Researcher: The target is the sulfur carrier protein ThiS from Planctomycetaceae: MAELNAQQSPGEIVVTINSQERSLPVEMNLTQLIELLKLEPRYLAIELNGQVISRKLHATTRLTEGDVLEVVTLVGGG

The starting binder is a nanobody, with residues numbered sequentially: DVQLVESGGGLVQPGGSLRLSCAASESIADIKMLAWYRQGPGEQRELVAVIHSNGITRYADSVKGRFTISRDNAKNMVYLLMSNLRPEDTAVYYCNRTRRAPWGQGTQVTVSS

Predicted complex (target, then binder):
Amino acid sequence: MAELNAQQSPGEIVVTINSQERSLPVEMNLTQLIELLKLEPRYLAIELNGQVISRKLHATTRLTEGDVLEVVTLVGGG
Amino acid sequence: DVQLVESGGGLVQPGGSLRLSCAASESIADIKMLAWYRQGPGEQRELVAVIHSNGITRYADSVKGRFTISRDNAKNMVYLLMSNLRPEDTAVYYCNRTRRAPWGQGTQVTVSS
């Protein structure tokens, strides 16, 4: 009982995406985040906590409470 | 269970500078994200600056180049150095670890000629 008292929602984390806070499910990876945001993985770049994460690593890169992300869409010529 | 207390607000002329402090009741070393927020008159609370435990910072567009967030884990302090202040920076400023943690009383910053 005491471990949940006055604590955050146990099923969610809070991260910052493009300088805005967002609540996400625990254990979400970057592939799932891209799907949630309805973005095309071939046309974006993701920086996690200052580090660019290549597309091949999206499915194995999990988000945790307090992560800071920049998501940039690569829309050259449409 | 971590208490965060804001201080350092005050009345300042446009173009002036002010440093806000945020004192934590416990260690902040394991807290990945700490942030400053503000709420102006009649406005919603907005994120101003964030600092990650690895030192990465991010800023709202309205304050980029003028504000600097920092943290001192040894002293359990978070700071916001505000420079070139404008009347639009008038707000109550809050320090918090996420938007879902309880809010403190904040510290009032008023920029007026």
């Amino acid at each position: 009982m005491a471990e949940l008292n006055a604590q955050q929602s146990p099923g969610e984390i809070v991260v910052t995406i493009n300088s805005q806070e967002r609540s996400l499910p625990v254990e979400m990876n970057l592939t799932q985040l891209i799907e949630l945001l309805k973005l095309e993985p071939r046309y974006l770049a993701i920086e996690l906590n200052g580090q660019v994460i290549s597309r091949k690593l999206h499915a194995t890169t999990r988000l945790t409470e307090g992560d800071v992300l920049e998501v940039v869409t690569l829309v050259g010529g449409g | 269970d971590v208490q965060l207390v804001e201080s350092g607000g005050g009345l300042v002329q446009p173009g002036g500078s002010l440093r806000l402090s945020c004192a934590a009741s416990e260690s902040i070393a394991d807290i990945k994200m700490l942030a400053w927020y503000r709420q102006g008159p009649g406005e919603q609370r907005e994120l101003v600056a964030v600092i990650h435990s690895n030192g990465i910072t991010r800023y709202a567009d309205s304050v980029k180049g003028r504000f600097t967030i920092s943290r001192d884990n040894a002293k359990n302090m978070v700071y916001l150095l505000m420079s070139n202040l404008r009347p639009e920076d008038t707000a109550v400023y809050y320090c918090n670890r996420t938007r879902r943690a309880p809010w403190g009383q904040g510290t009032q910053v008023t920029v007026s000629s």

Where do they meet?

Modeller: Every structure and binding outcome here comes from computation, not experiment. The site spans target strands carrying Val14, Glu21, Glu47 and Glu70, and loops including Asn49–Gly50 and Thr64–Val68. The binder's CDR1 lies against the latter loop, CDR2 around Asn49 and Glu70, and CDR3 along Glu12 to Ser23, while framework Tyr37 hydrogen-bonds to the target's Glu21. Each candidate carries replacements in the binder and is compared with the template, the best design so far.

Researcher: Take Arg58 to Lys, in CDR2. Is predicted binding up, down or flat?

Modeller: Down. Arg58 forms salt bridges with the target's Glu47 and Glu70, and with lysine no reliable complex emerges. The charge is the same, so arginine's reach and broad guanidinium group probably matter.

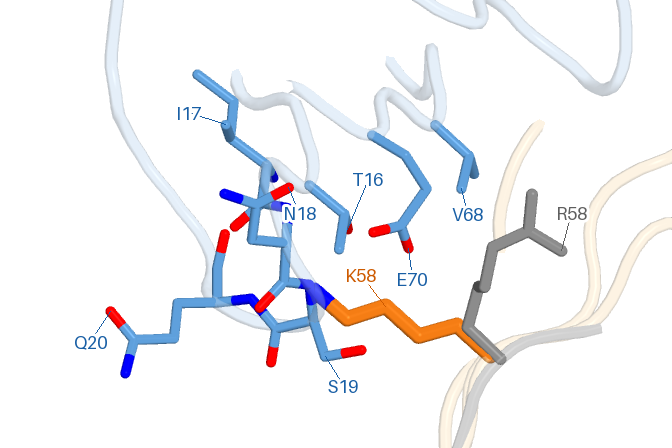
Arg58 to Lys, overlaid on the template's pose near target Val68 and Glu70, with the old side chain gray, the new orange and the target blue. Throughout, dashed lines are the polar contacts of just the one model drawn; the text follows the consensus of the predictions, so the two can differ.

Researcher: Could His52 to Leu in CDR2, with Arg100 to Thr in CDR3, cost some grip?

Modeller: Yes, the predicted grip loosens. His52 hydrogen-bonds to the target's Asn49, while Arg100 pairs with Glu65 and bonds to the Glu12 backbone. Leucine cannot make that side-chain bond and threonine is short and neutral, but the candidate's placement is uncertain and either could be responsible.

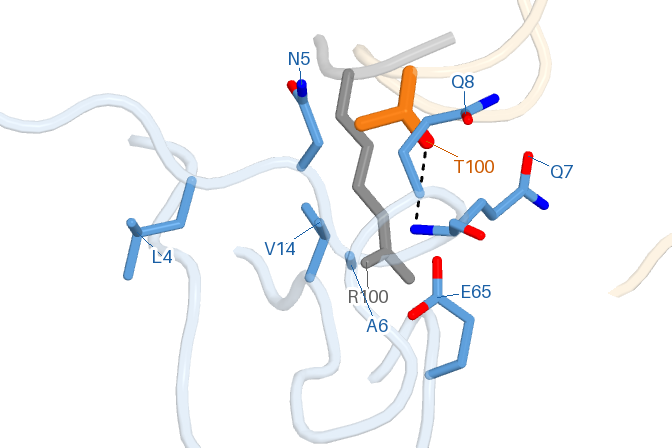
Arg100 to Thr, near target Ala6, Val14 and Glu65.

Researcher: If a candidate with Ile56 to Val, Arg58 to Trp and Tyr59 to Asp were built, would it beat the template?

Modeller: Probably not; it is predicted to fall far short, with no dependable binding geometry. In the template's CDR2, Ile56 rests on the target's Gly50 and Tyr59 grazes Ser19. Removing Arg58's charge beside Glu47 and Glu70 is a plausible cause, though it is not isolated here.

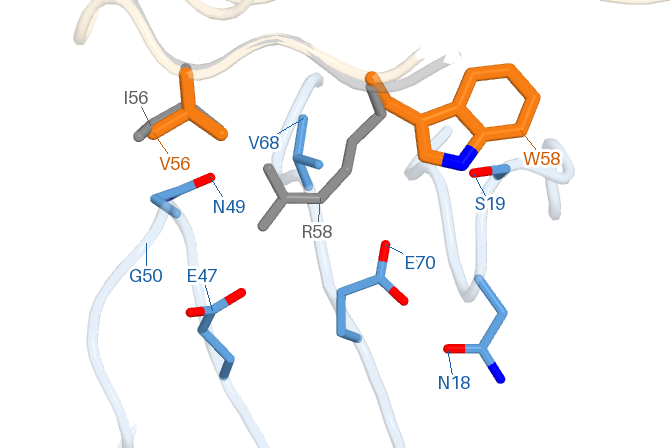
Arg58 to Trp and Ile56 to Val, overlaid on the template's pose near target Glu47, Gly50 and Glu70.

Researcher: How would you characterise the impact of Ile56 to Asp alone?

Modeller: The modelled bound state is greatly destabilised, and no clear pose remains. A carboxylate probably suits neither the nonpolar contact with the target's Gly50 nor the acidic neighbourhood of Glu47.

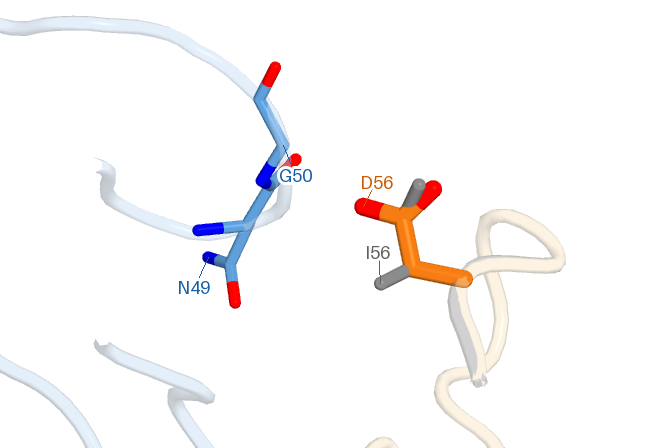
Ile56 to Asp, overlaid on the template's pose beside target Asn49 and Gly50.

Researcher: Ile56 to Leu with Arg100 to Ser: up, down or flat?

Modeller: Up, in the prediction, so this becomes the template. Leu56 covers the target's Asn49 and Val68 as well as Gly50. Ser100 gives up arginine's bonds to Glu12 and Glu65 and only brushes Ala6 and Val14. Elsewhere, binder Leu47 settles against target Ser19, and binder Arg99 gains a bond to the Glu21 backbone. Broader packing may outweigh the losses, but neither replacement is tried alone.

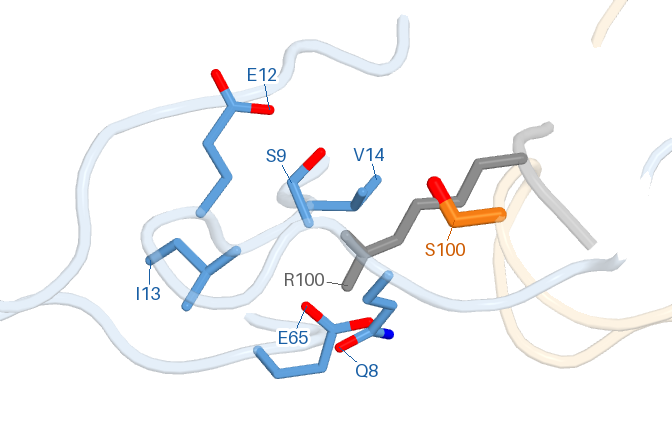
Arg100 to Ser, near target Glu12, Val14 and Glu65.

Researcher: Might Arg99 to Asp and Ser100 to Asp weaken the hold?

Modeller: Yes, the predicted hold loosens sharply, leaving no trustworthy pose. Arg99 in CDR3 hydrogen-bonds to the target's Glu21 and Ser23, whereas Ser100 makes little contact. Adjacent aspartates would probably be repelled by Glu21 and Glu65.

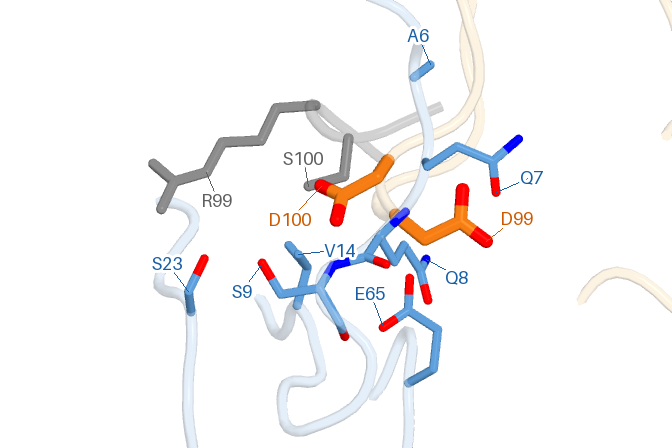
Arg99 to Asp and Ser100 to Asp, overlaid on the template's pose near target Val14, Ser23 and Glu65.

Researcher: Would a candidate with Val50 to Tyr, Tyr59 to Val and Thr98 to Pro outdo the template?

Modeller: Probably not; it is expected to trail badly and cannot be placed with confidence. The binder's Val50 lightly touches target Thr16 and Val68, Tyr59's backbone bonds to Ser19, and Thr98 lies on Val14 and bonds to Glu65. Tyrosine may crowd the interface, and proline lacks threonine's hydroxyl and could distort CDR3. Their effects cannot be separated.

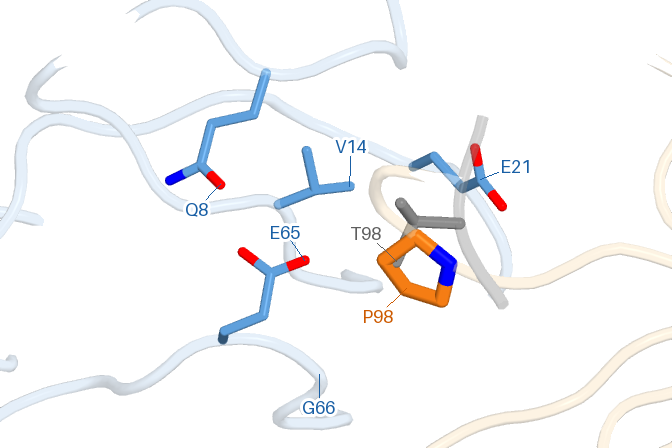
Thr98 to Pro, near target Val14, Glu21 and Glu65.

Researcher: What does Ser53 to Lys, in CDR2, do to the bound state?

Modeller: It is predicted to stabilise it, and Lys53 joins the template. Neither residue makes lasting contact with the target, so contacts do not explain this. Longer-range attraction to the acidic site is one possibility.

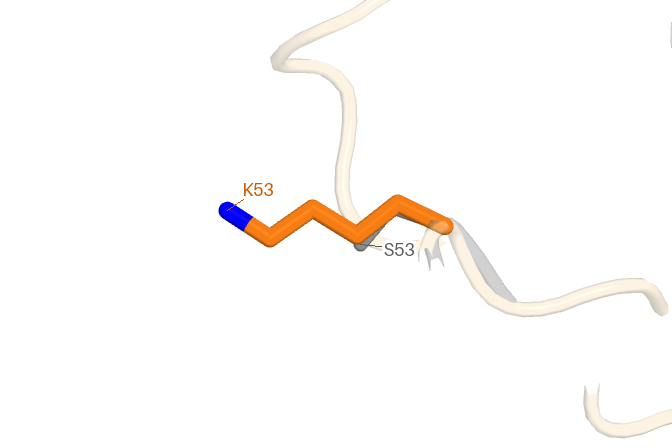
Ser53 to Lys, with no target residue close enough to draw.

Researcher: Which way does binding move with Asn54 to Leu and Tyr59 to Trp?

Modeller: Far down, by prediction. Asn54 in CDR2 hydrogen-bonds to the backbone of the target's Asn49, while leucine loses touch with the target. Trp59 keeps the backbone bond to Ser19. That points towards position 54, although the larger ring at 59 could contribute.

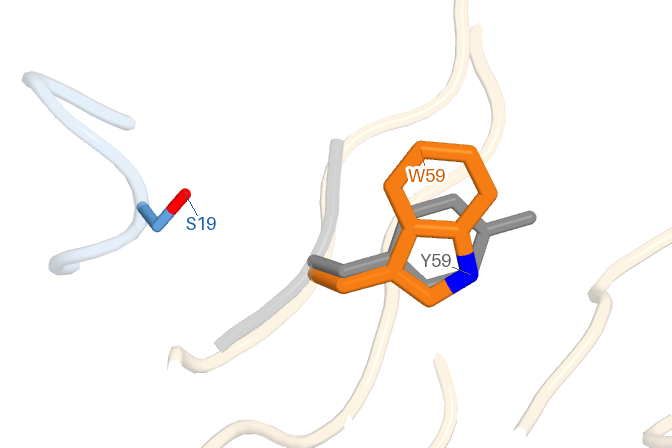
Tyr59 to Trp, beside target Ser19.

Researcher: Could Met33 to Arg, Leu56 to Tyr and Ser100 to Arg loosen the grip?

Modeller: No, the predicted grip tightens, and all three enter the template. In CDR1, Met33 only packs against the target's Gly66 and Val68; arginine keeps Gly66, hydrogen-bonds to Thr16 and forms a salt bridge with Glu21. Tyr56 retains leucine's packing and adds a hydrogen bond to Glu47. Arg100 recovers its links to Glu12 and Glu65. The binder's His52 and Thr98 lose their bonds to Asn49 and Glu65, but the added pairing with acidic side chains seems to compensate.

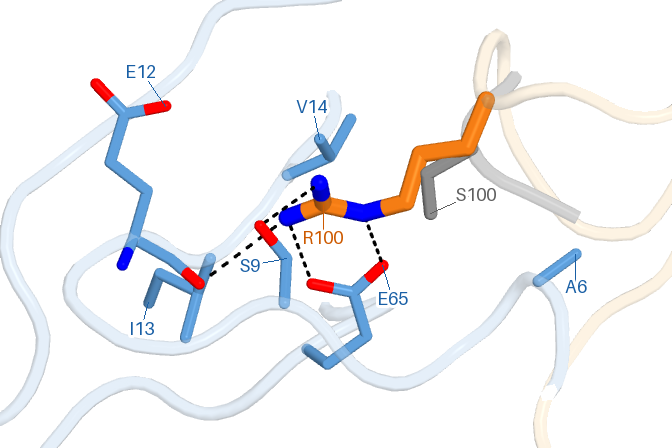
Ser100 to Arg, near target Ala6, Glu12, Val14 and Glu65.

Researcher: Assuming Arg99 to Glu were built, would it bind better than the template?

Modeller: Probably not; the prediction puts it far behind. Glu99 still touches the target's Glu21, but sets negative charge against negative charge and loses the bond to Ser23. Neighbouring Arg100 also loses its bonds to Glu12 and Glu65. Repulsion appears to unsettle CDR3, consistent with the earlier aspartate candidate.

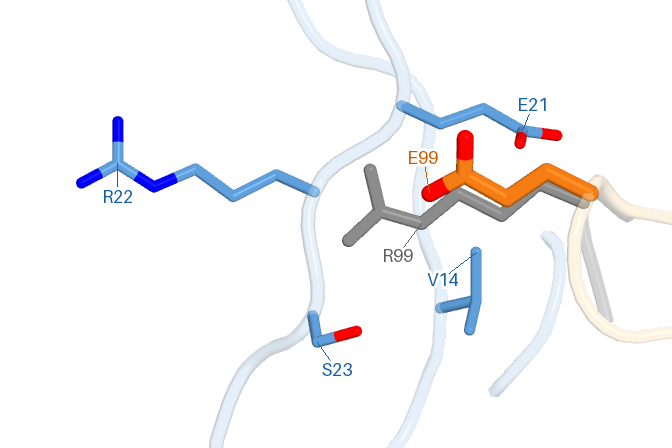
Arg99 to Glu, beside target Glu21, Arg22 and Ser23.

Researcher: How would you describe the effect of Arg58 to Tyr?

Modeller: The computed bound state is strongly destabilised, with no credible pose. Tyrosine cannot form salt bridges with the target's Glu47 and Glu70. Taken with the lysine and tryptophan candidates, this suggests the position needs both arginine's charge and its shape.

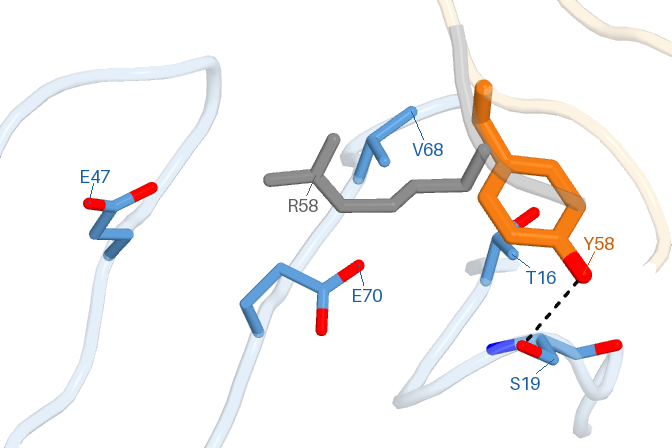
Arg58 to Tyr, near target Glu47, Val68 and Glu70.

Researcher: Up, down or flat for Val50 to Tyr, Tyr59 to Thr and Arg100 to Ala?

Modeller: Steeply down in the prediction, and the binder's position is unresolved. Val50 now packs against the target's Val68, where a ring may not fit. Alanine cannot pair with Glu65, though an earlier template manages with serine there. Both candidates with Tyr50 also alter Tyr59, whose backbone bonds to Ser19, so the cause stays open.

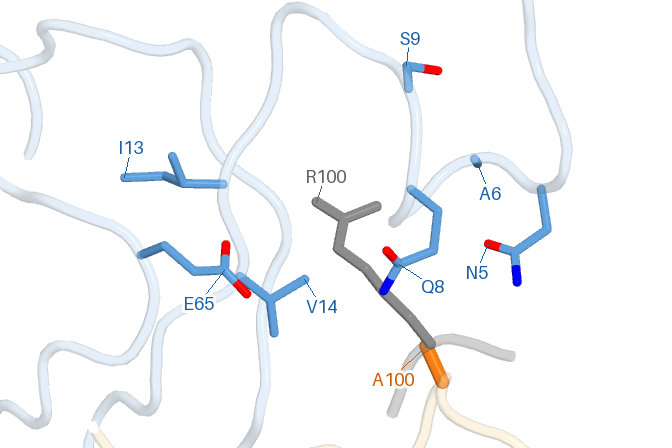
Arg100 to Ala, near target Ala6, Val14 and Glu65.

Researcher: Could returning Arg33 to Met cost any grip?

Modeller: Yes, the modelled grip loosens. Methionine regains contact with the target's Val68 but forfeits the Thr16 hydrogen bond and Glu21 salt bridge. Binder Thr98 bonds to Glu65 again, while binder Arg99 loses contacts with Arg22 and the Glu21 backbone. This lone replacement shows that Arg33 helps in its own right, probably through its polar partners.

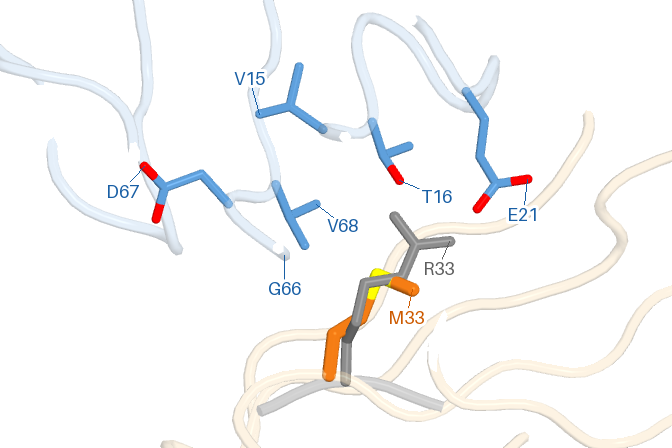
Arg33 to Met, near target Thr16, Glu21, Gly66 and Val68.

Researcher: Would Lys32 to Ile, Tyr56 to Gly and Pro102 to Asn together beat the template?

Modeller: Probably not; they are predicted to fall far short, without a settled pose. Lys32 in CDR1 forms a salt bridge with the target's Asp67 and hydrogen-bonds to Thr64 and the Glu65 backbone, which isoleucine's side chain cannot do. Glycine removes the ring covering Asn49, Gly50 and Val68. Pro102 has no regular target contact, so the other two are likelier causes.

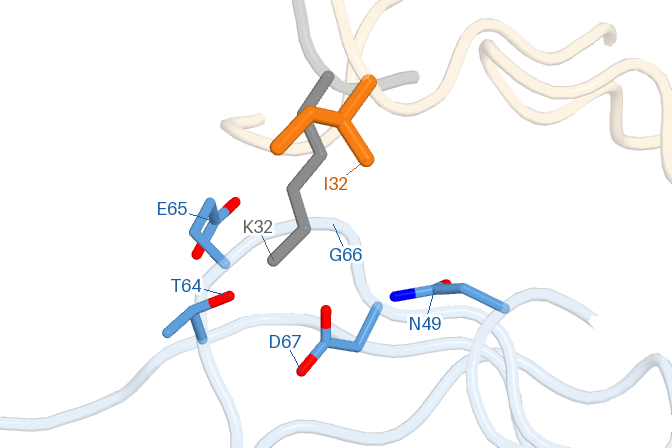
Lys32 to Ile, near target Thr64, Glu65 and Asp67.

Researcher: And the impact of Arg33 to Leu, His52 to Ser and Ala101 to Tyr?

Modeller: The predicted bound state is destabilised. Leu33 keeps only the contact with the target's Gly66, and Ser52 merely skims Asn49 and Val68, where histidine packs on Asn49. In CDR3, a faint contact with Ala6 becomes a faint one with Glu65. Binder Arg99 loses the same contacts as with Met33, suggesting that losing Arg33 explains part of the drop.

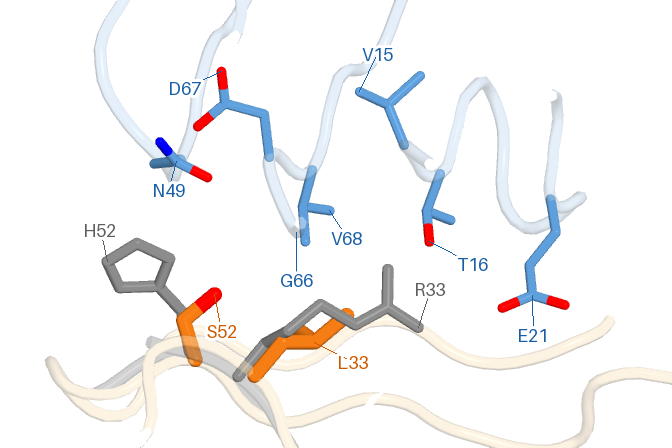
Arg33 to Leu and His52 to Ser, near target Thr16, Glu21, Asn49 and Gly66.

Researcher: Which design comes out best overall?

Modeller: The template carrying Met33 to Arg, Ser53 to Lys and Ile56 to Tyr, with Arg100 restored. It has a confidently modelled interface and is predicted to bind far better than the start. Its sequence is: DVQLVESGGGLVQPGGSLRLSCAASESIADIKRLAWYRQGPGEQRELVAVIHKNGYTRYADSVKGRFTISRDNAKNMVYLLMSNLRPEDTAVYYCNRTRRAPWGQGTQVTVSS

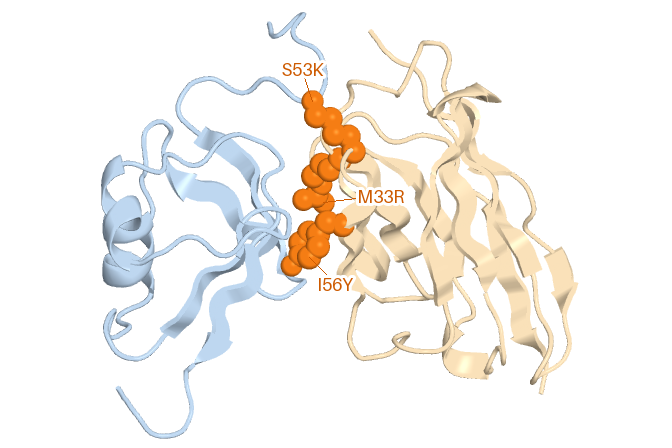
The final complex, with the target pale blue, the binder pale orange and side chains that differ from the start as orange spheres.

Researcher: What does this target want from a binder?

Modeller: The predictions favor positive side chains placed along its acidic face. The best evidence is for binder Arg58 between target Glu47 and Glu70, Arg33 at Glu21 and Thr16, and Arg99 along Glu21 to Ser23. Lys53 helps without direct contact. Arg100 pairs with Glu65 but appears less essential. Position 56 suits a large, uncharged side chain over target Asn49, Gly50 and Val68, with tyrosine also reaching Glu47. Binder Lys32, Val50, His52, Asn54 and Tyr59 look worth keeping, though they change only in combinations. The predictions argue against acidic residues at 56 or 99, nonpolar ones at 33, and swapping Arg58 for an aromatic residue or even lysine.